# Substitutions in a minibinder against a Trinickia phosphate-binding protein

The target was the substrate-binding protein of a phosphate ABC transporter from Trinickia, possibly a single domain of it. The site comprised a helical stretch and the loop that follows it.

Target sequence: MLRAICAGAALALCASAGHAELVVVVSAKSPVSTLSADEVADIYLGRTSQLPGGARVVPIDLADDADRRASFYRIVCGKSAAQLRAYWSKLVFTGSGQPPREVADTEALKKLIASGTNAIGYIDSGQLDASVKAVLTLH

Starting minibinder, 77 residues: SAELAAALELEGRLEELREISTPRDQRRARTPLRIYREHLARYRRTGSAQAEADLLVVFPVFKEIAATFEARARARQ

Helices 2 and 3 of the binder lay against the target between A82 and G95, a surface mixing small (A82, A86, S89), basic (R85, K90) and larger hydrophobic (V92, F93) side chains. All structures and effects on binding described here were inferred by computation, not observed.

## Round 1: V61L

Binder V61, in helix 3, rested against target A86 and K90. With leucine there, the design was predicted to bind far worse than the start. No reliable binding mode emerged, perhaps because the longer side chain could not fit so close to the target helix.

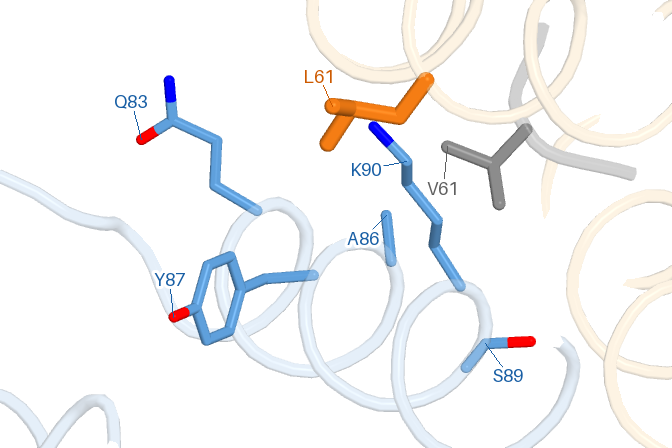
V61L near target A86 and K90, with the old side chain in gray, the new one in orange and target residues in blue. Dashes in these pictures mark polar contacts in a single prediction; the text goes by what most predictions agree on, which may be fewer bonds.

## Round 2: P32I

Isoleucine replaced binder P32, a helix 2 residue touching target S89 and V92. The calculation strongly disfavored the substitution and could not place the binder with confidence. Either added bulk or the loss of proline's backbone constraint may have been responsible.

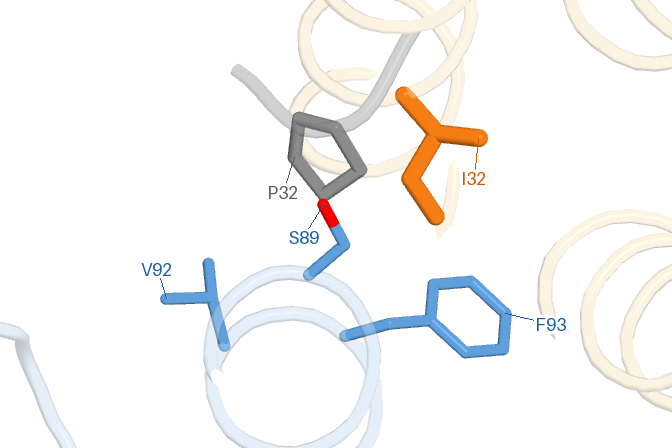
P32I, overlaid on the earlier design's pose, with target S89, V92 and F93.

## Round 3: P32T

The same proline, against target S89 and V92, was changed to threonine. This variant came out far behind in the prediction, again without a dependable pose. Threonine is smaller than isoleucine, so bulk alone seemed an unlikely explanation.

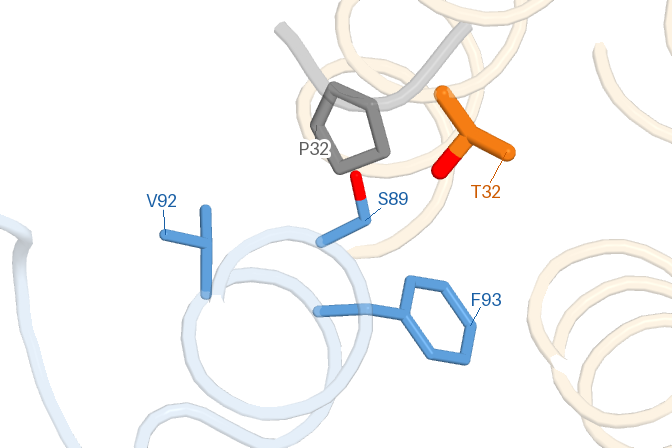
P32T, overlaid on the earlier design's pose, with target S89, V92 and F93.

## Round 4: F62H

In helix 3, binder F62 lay against target S89 and was exchanged for histidine. The modelled interface improved greatly, making this variant the running best. H62 formed a hydrogen bond to S89, while binder H39 gained contact with target R85 and binder P32 lost contact with target V92. The imidazole probably suited the serine hydroxyl better than a nonpolar ring had.

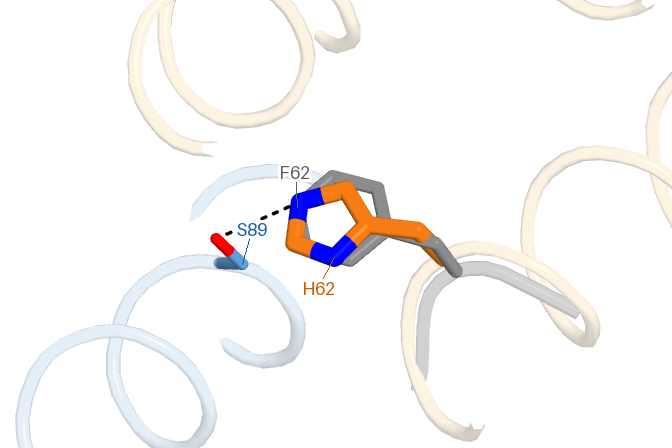
F62H beside target S89.

## Round 5: V58W

Binder V58, in helix 3, only grazed target A82 and A86. Tryptophan in its place was predicted to destabilize the complex severely. The binder's position became uncertain, suggesting that the light contact had not meant room for an indole ring.

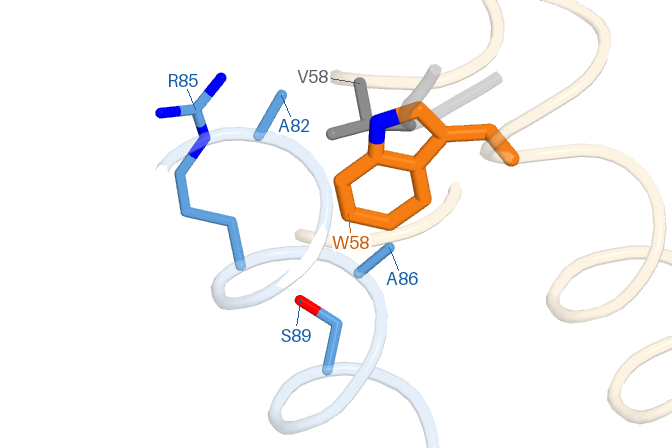
V58W with target A82, R85, A86 and S89.

## Round 6: P32F and H39L

Two helix 2 residues changed together: P32, which touched target S89, and H39, which contacted target A82 and hydrogen-bonded to R85. The pair was heavily disfavored by the calculation, and no credible pose remained. Phenylalanine lacks proline's constraint and leucine's side chain cannot hydrogen-bond, but their effects could not be separated.

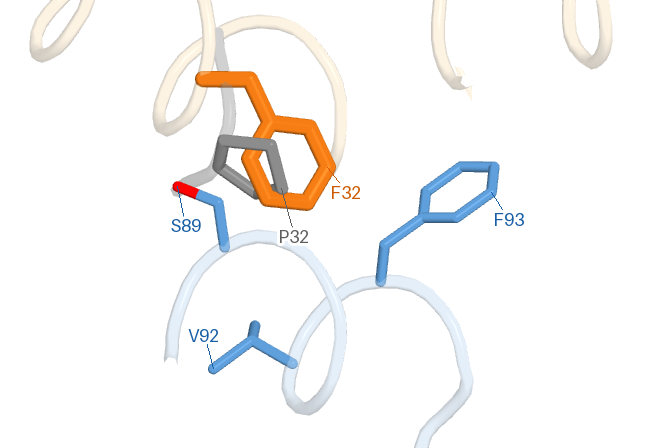
P32F with target S89, V92 and F93.

## Round 7: I35E

Binder I35, in helix 2, leaned on target R85 and was replaced with glutamate. Predicted binding was far worse, with no well-defined arrangement of the two chains. Although glutamate can pair with arginine, this position may have needed nonpolar contact with the arginine's aliphatic stem.

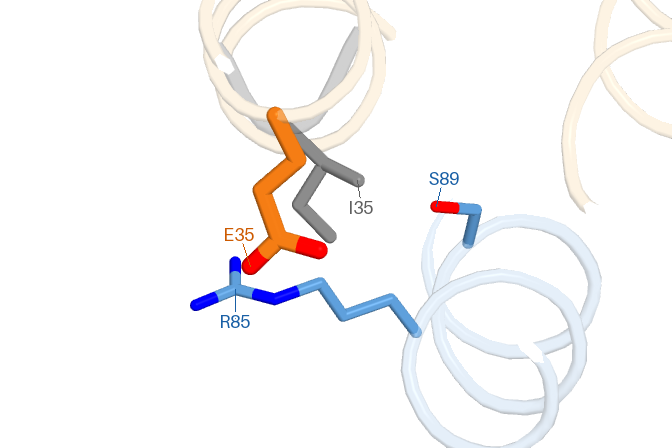
I35E with target R85 and S89.

## Round 8: E9A and T31L

Binder E9, in helix 1, had no persistent target contact, and T31, in helix 2, just brushed target V92. With alanine and leucine respectively, the design came out ahead in the prediction, and both substitutions joined F62H in the running best.

L31 nestled against target V92 and P99, whereas A9 still made no lasting contact. Binder R28 gained contact with target G95, and binder A29 lost contact with target F93. Wider hydrophobic coverage by leucine was a plausible cause, although neither substitution was tested alone.

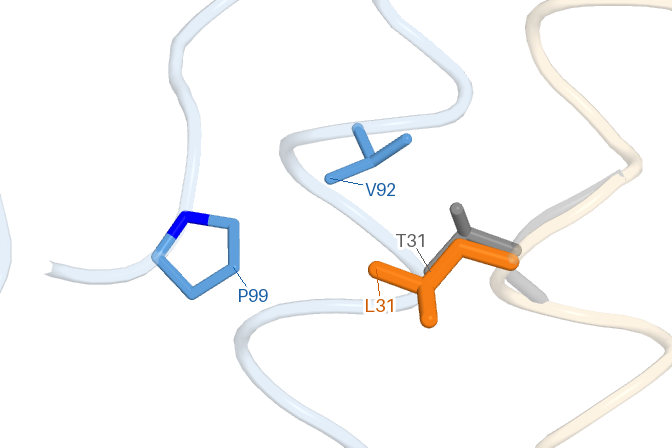
T31L with target V92 and P99.

## Round 9: P32W

Tryptophan was substituted for binder P32, next to target S89. The modelled interface deteriorated sharply, leaving no trustworthy pose. As with isoleucine and threonine, losing the compact, rigid proline may have disturbed how helix 2 met the target.

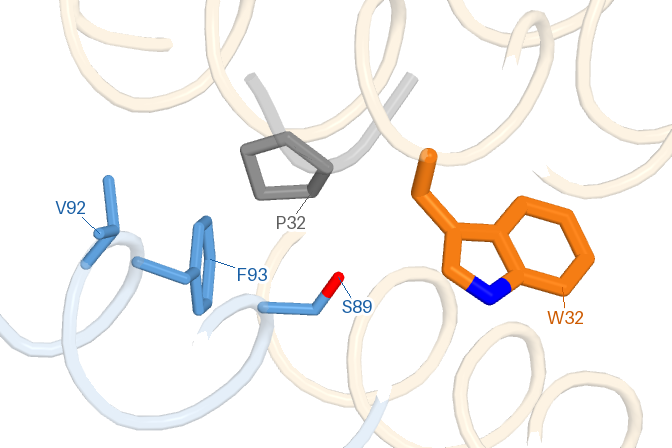
P32W, overlaid on the earlier design's pose, with target S89, V92 and F93.

## Round 10: F69L

Binder F69, in helix 3, sat against target F93. Leucine there was predicted to stabilize the complex and was carried forward. L69 kept the F93 contact. Binder A29 regained target F93 and binder V58 settled against target A82, while binder V61 lost a contact with target S89. The smaller side chain may have let the helices seat more comfortably.

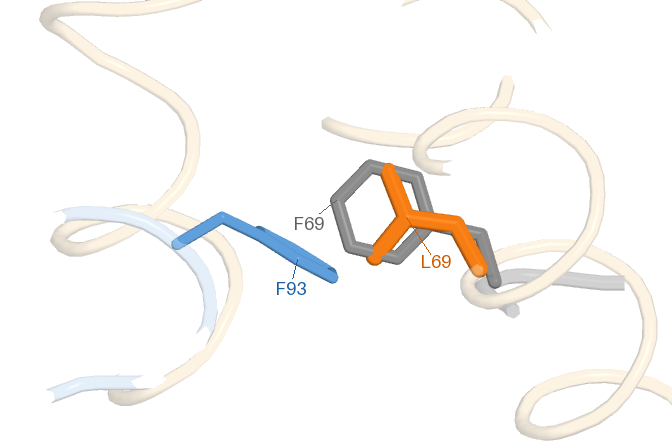
F69L beside target F93.

## Round 11: K63R

Binder K63, a helix 3 residue without consistent target contact, became arginine. Predicted binding was essentially unchanged, and the running best kept lysine. Arginine preserved the charge and likewise did not engage the target, which probably explained the result.

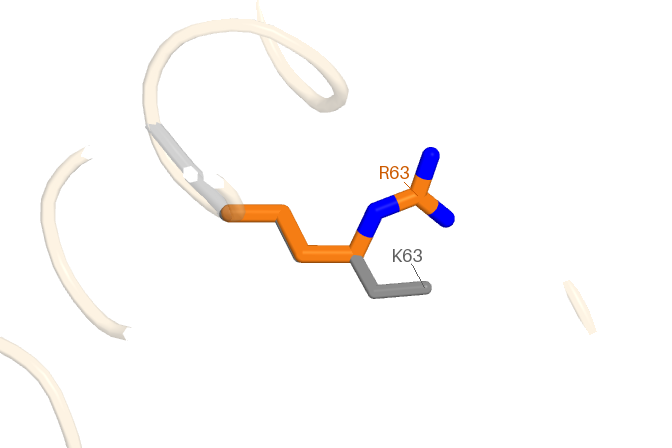
K63R, with no target residue close enough to be drawn.

## Round 12: R28A and D54L

Binder R28, in helix 2, contacted target F93 and G95, and binder D54, in helix 3, contacted target A82. Changing them to alanine and leucine put the design far behind in the prediction. A28 retained F93 but not G95, L54 hardly reached A82, and binder L31 lost target P99. Contact appeared to loosen at both ends of the site, so either substitution could have contributed.

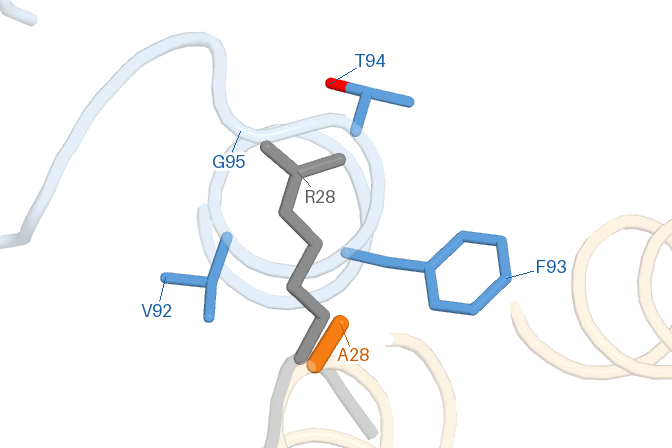
R28A with target V92, F93, T94 and G95.

## Round 13: V58K

Lysine replaced binder V58, which by now rested on target A82. The calculation strongly disfavored it. K58 only skimmed target A82, R85 and A86. Binder E38 gained a salt bridge to R85, but binder R28, L31 and H39 lost their respective contacts with target G95, P99 and A82. Together with V58W, this suggested a space suited to a small nonpolar residue.

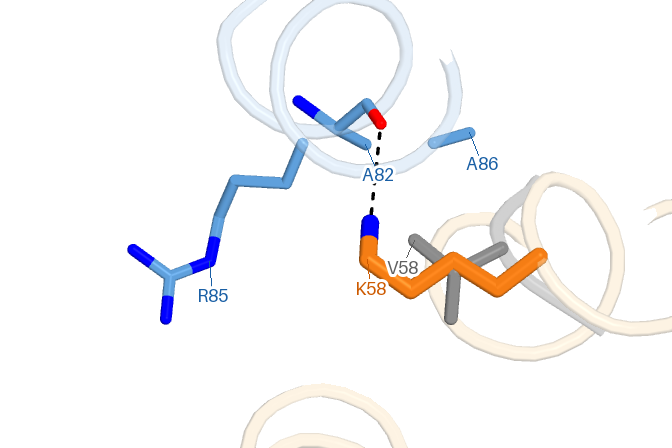
V58K with target A82, R85 and A86.

## Round 14: P32S

Binder P32, still against target S89, was changed to serine. The variant was predicted to bind much worse. S32 scarcely met S89, and the contacts with target G95, P99 and A82 lost in round 13 were lost again, despite the same new salt bridge. Since small and large replacements both fared poorly, proline's particular shape or backbone geometry probably mattered.

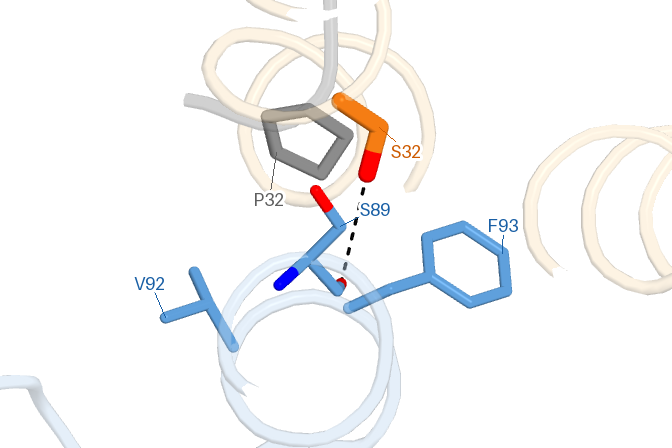
P32S with target S89, V92 and F93.

## Round 15: D54L

Binder D54, adjoining target A82, became leucine, this time with R28 intact. The modelled interface deteriorated greatly. L54 made only marginal contact with A82, and binder H39 lost both its A82 contact and its hydrogen bond to target R85. The short, acidic aspartate may have helped organize this region. D54L could thus have accounted for round 12, leaving the effect of R28A unresolved.

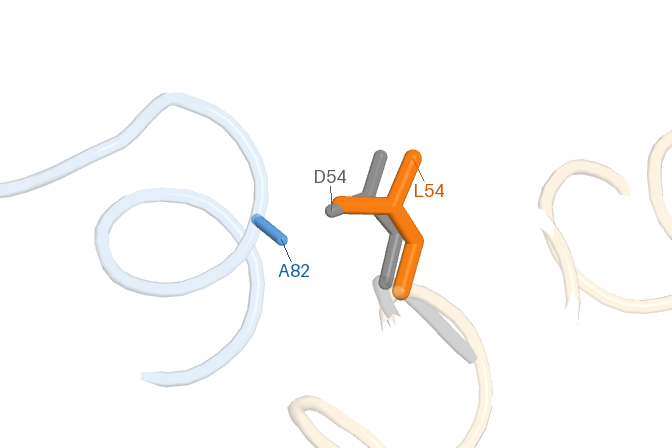
D54L beside target A82.

## Round 16: A29L and R72A

Binder A29, in helix 2, lay against target F93, which binder R72, in helix 3, touched only lightly. The double substitution was predicted to destabilize the complex greatly, and the binder could not be reliably positioned. Leucine might have crowded F93, but a cost from removing the arginine could not be excluded.

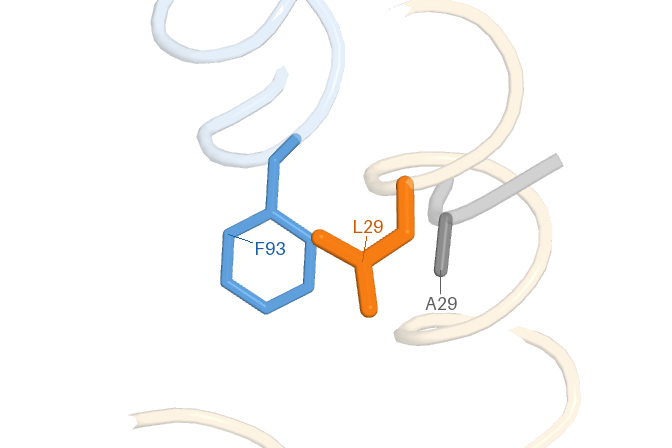
A29L, overlaid on the earlier design's pose, with target F93.

## Round 17: H39E

Glutamate replaced binder H39, which contacted target A82 and R85 and hydrogen-bonded to the latter. The variant came out about level in the prediction and was not adopted. E39 formed a salt bridge with R85, while binder V58 lost contact with A82. One polar interaction apparently stood in for another.

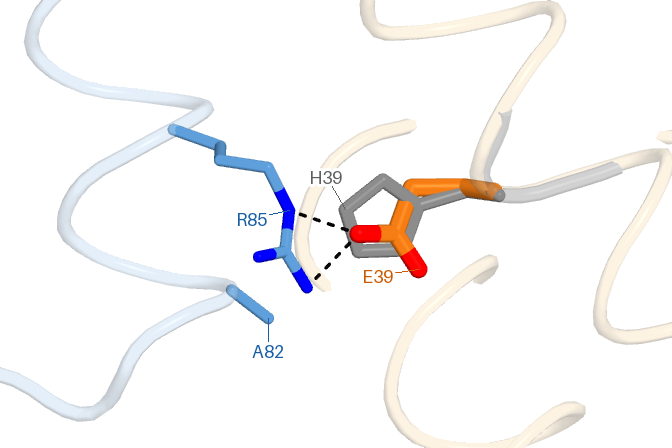
H39E with target A82 and R85.

## The final design and what the predictions favored

The best design overall was that of round 10, carrying E9A, T31L, F62H and F69L. It was predicted to bind far better than the start, with a confidently modelled interface.

Final sequence: SAELAAALALEGRLEELREISTPRDQRRARLPLRIYREHLARYRRTGSAQAEADLLVVFPVHKEIAATLEARARARQ

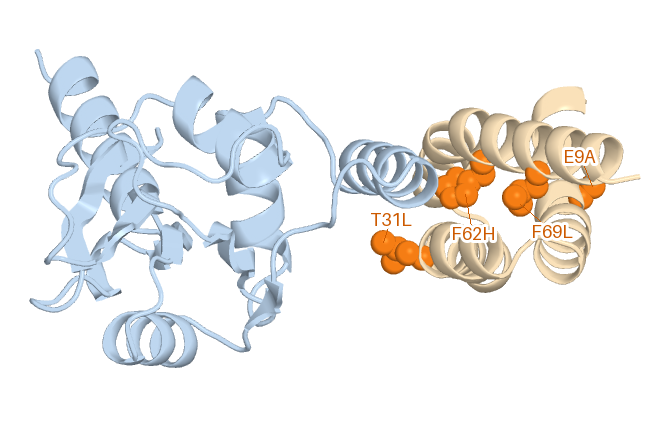
The final complex, with the target in pale blue, the binder in pale orange and side chains that differ from the start as orange spheres.

The predictions favored nonpolar coverage of the target's hydrophobic patch. Binder R28, A29, I65, T68 and L69 surrounded target F93, with leucine preferred to phenylalanine at position 69. Binder L31, introduced alongside E9A, extended this coverage to target V92 and P99.

The target's polar residues were best served by well-placed partners. Histidine was favored at binder position 62, opposite target S89, and histidine or glutamate served about equally at position 39, opposite target R85. Charge complementarity alone was insufficient, since binder position 35 met the same arginine yet favored isoleucine over glutamate.

Along the target helix, the calculation favored compact binder residues: proline at 32, aspartate at 54, and valine at 58 and 61. The changes it argued against were replacing that proline, putting leucine at 54, and enlarging either valine.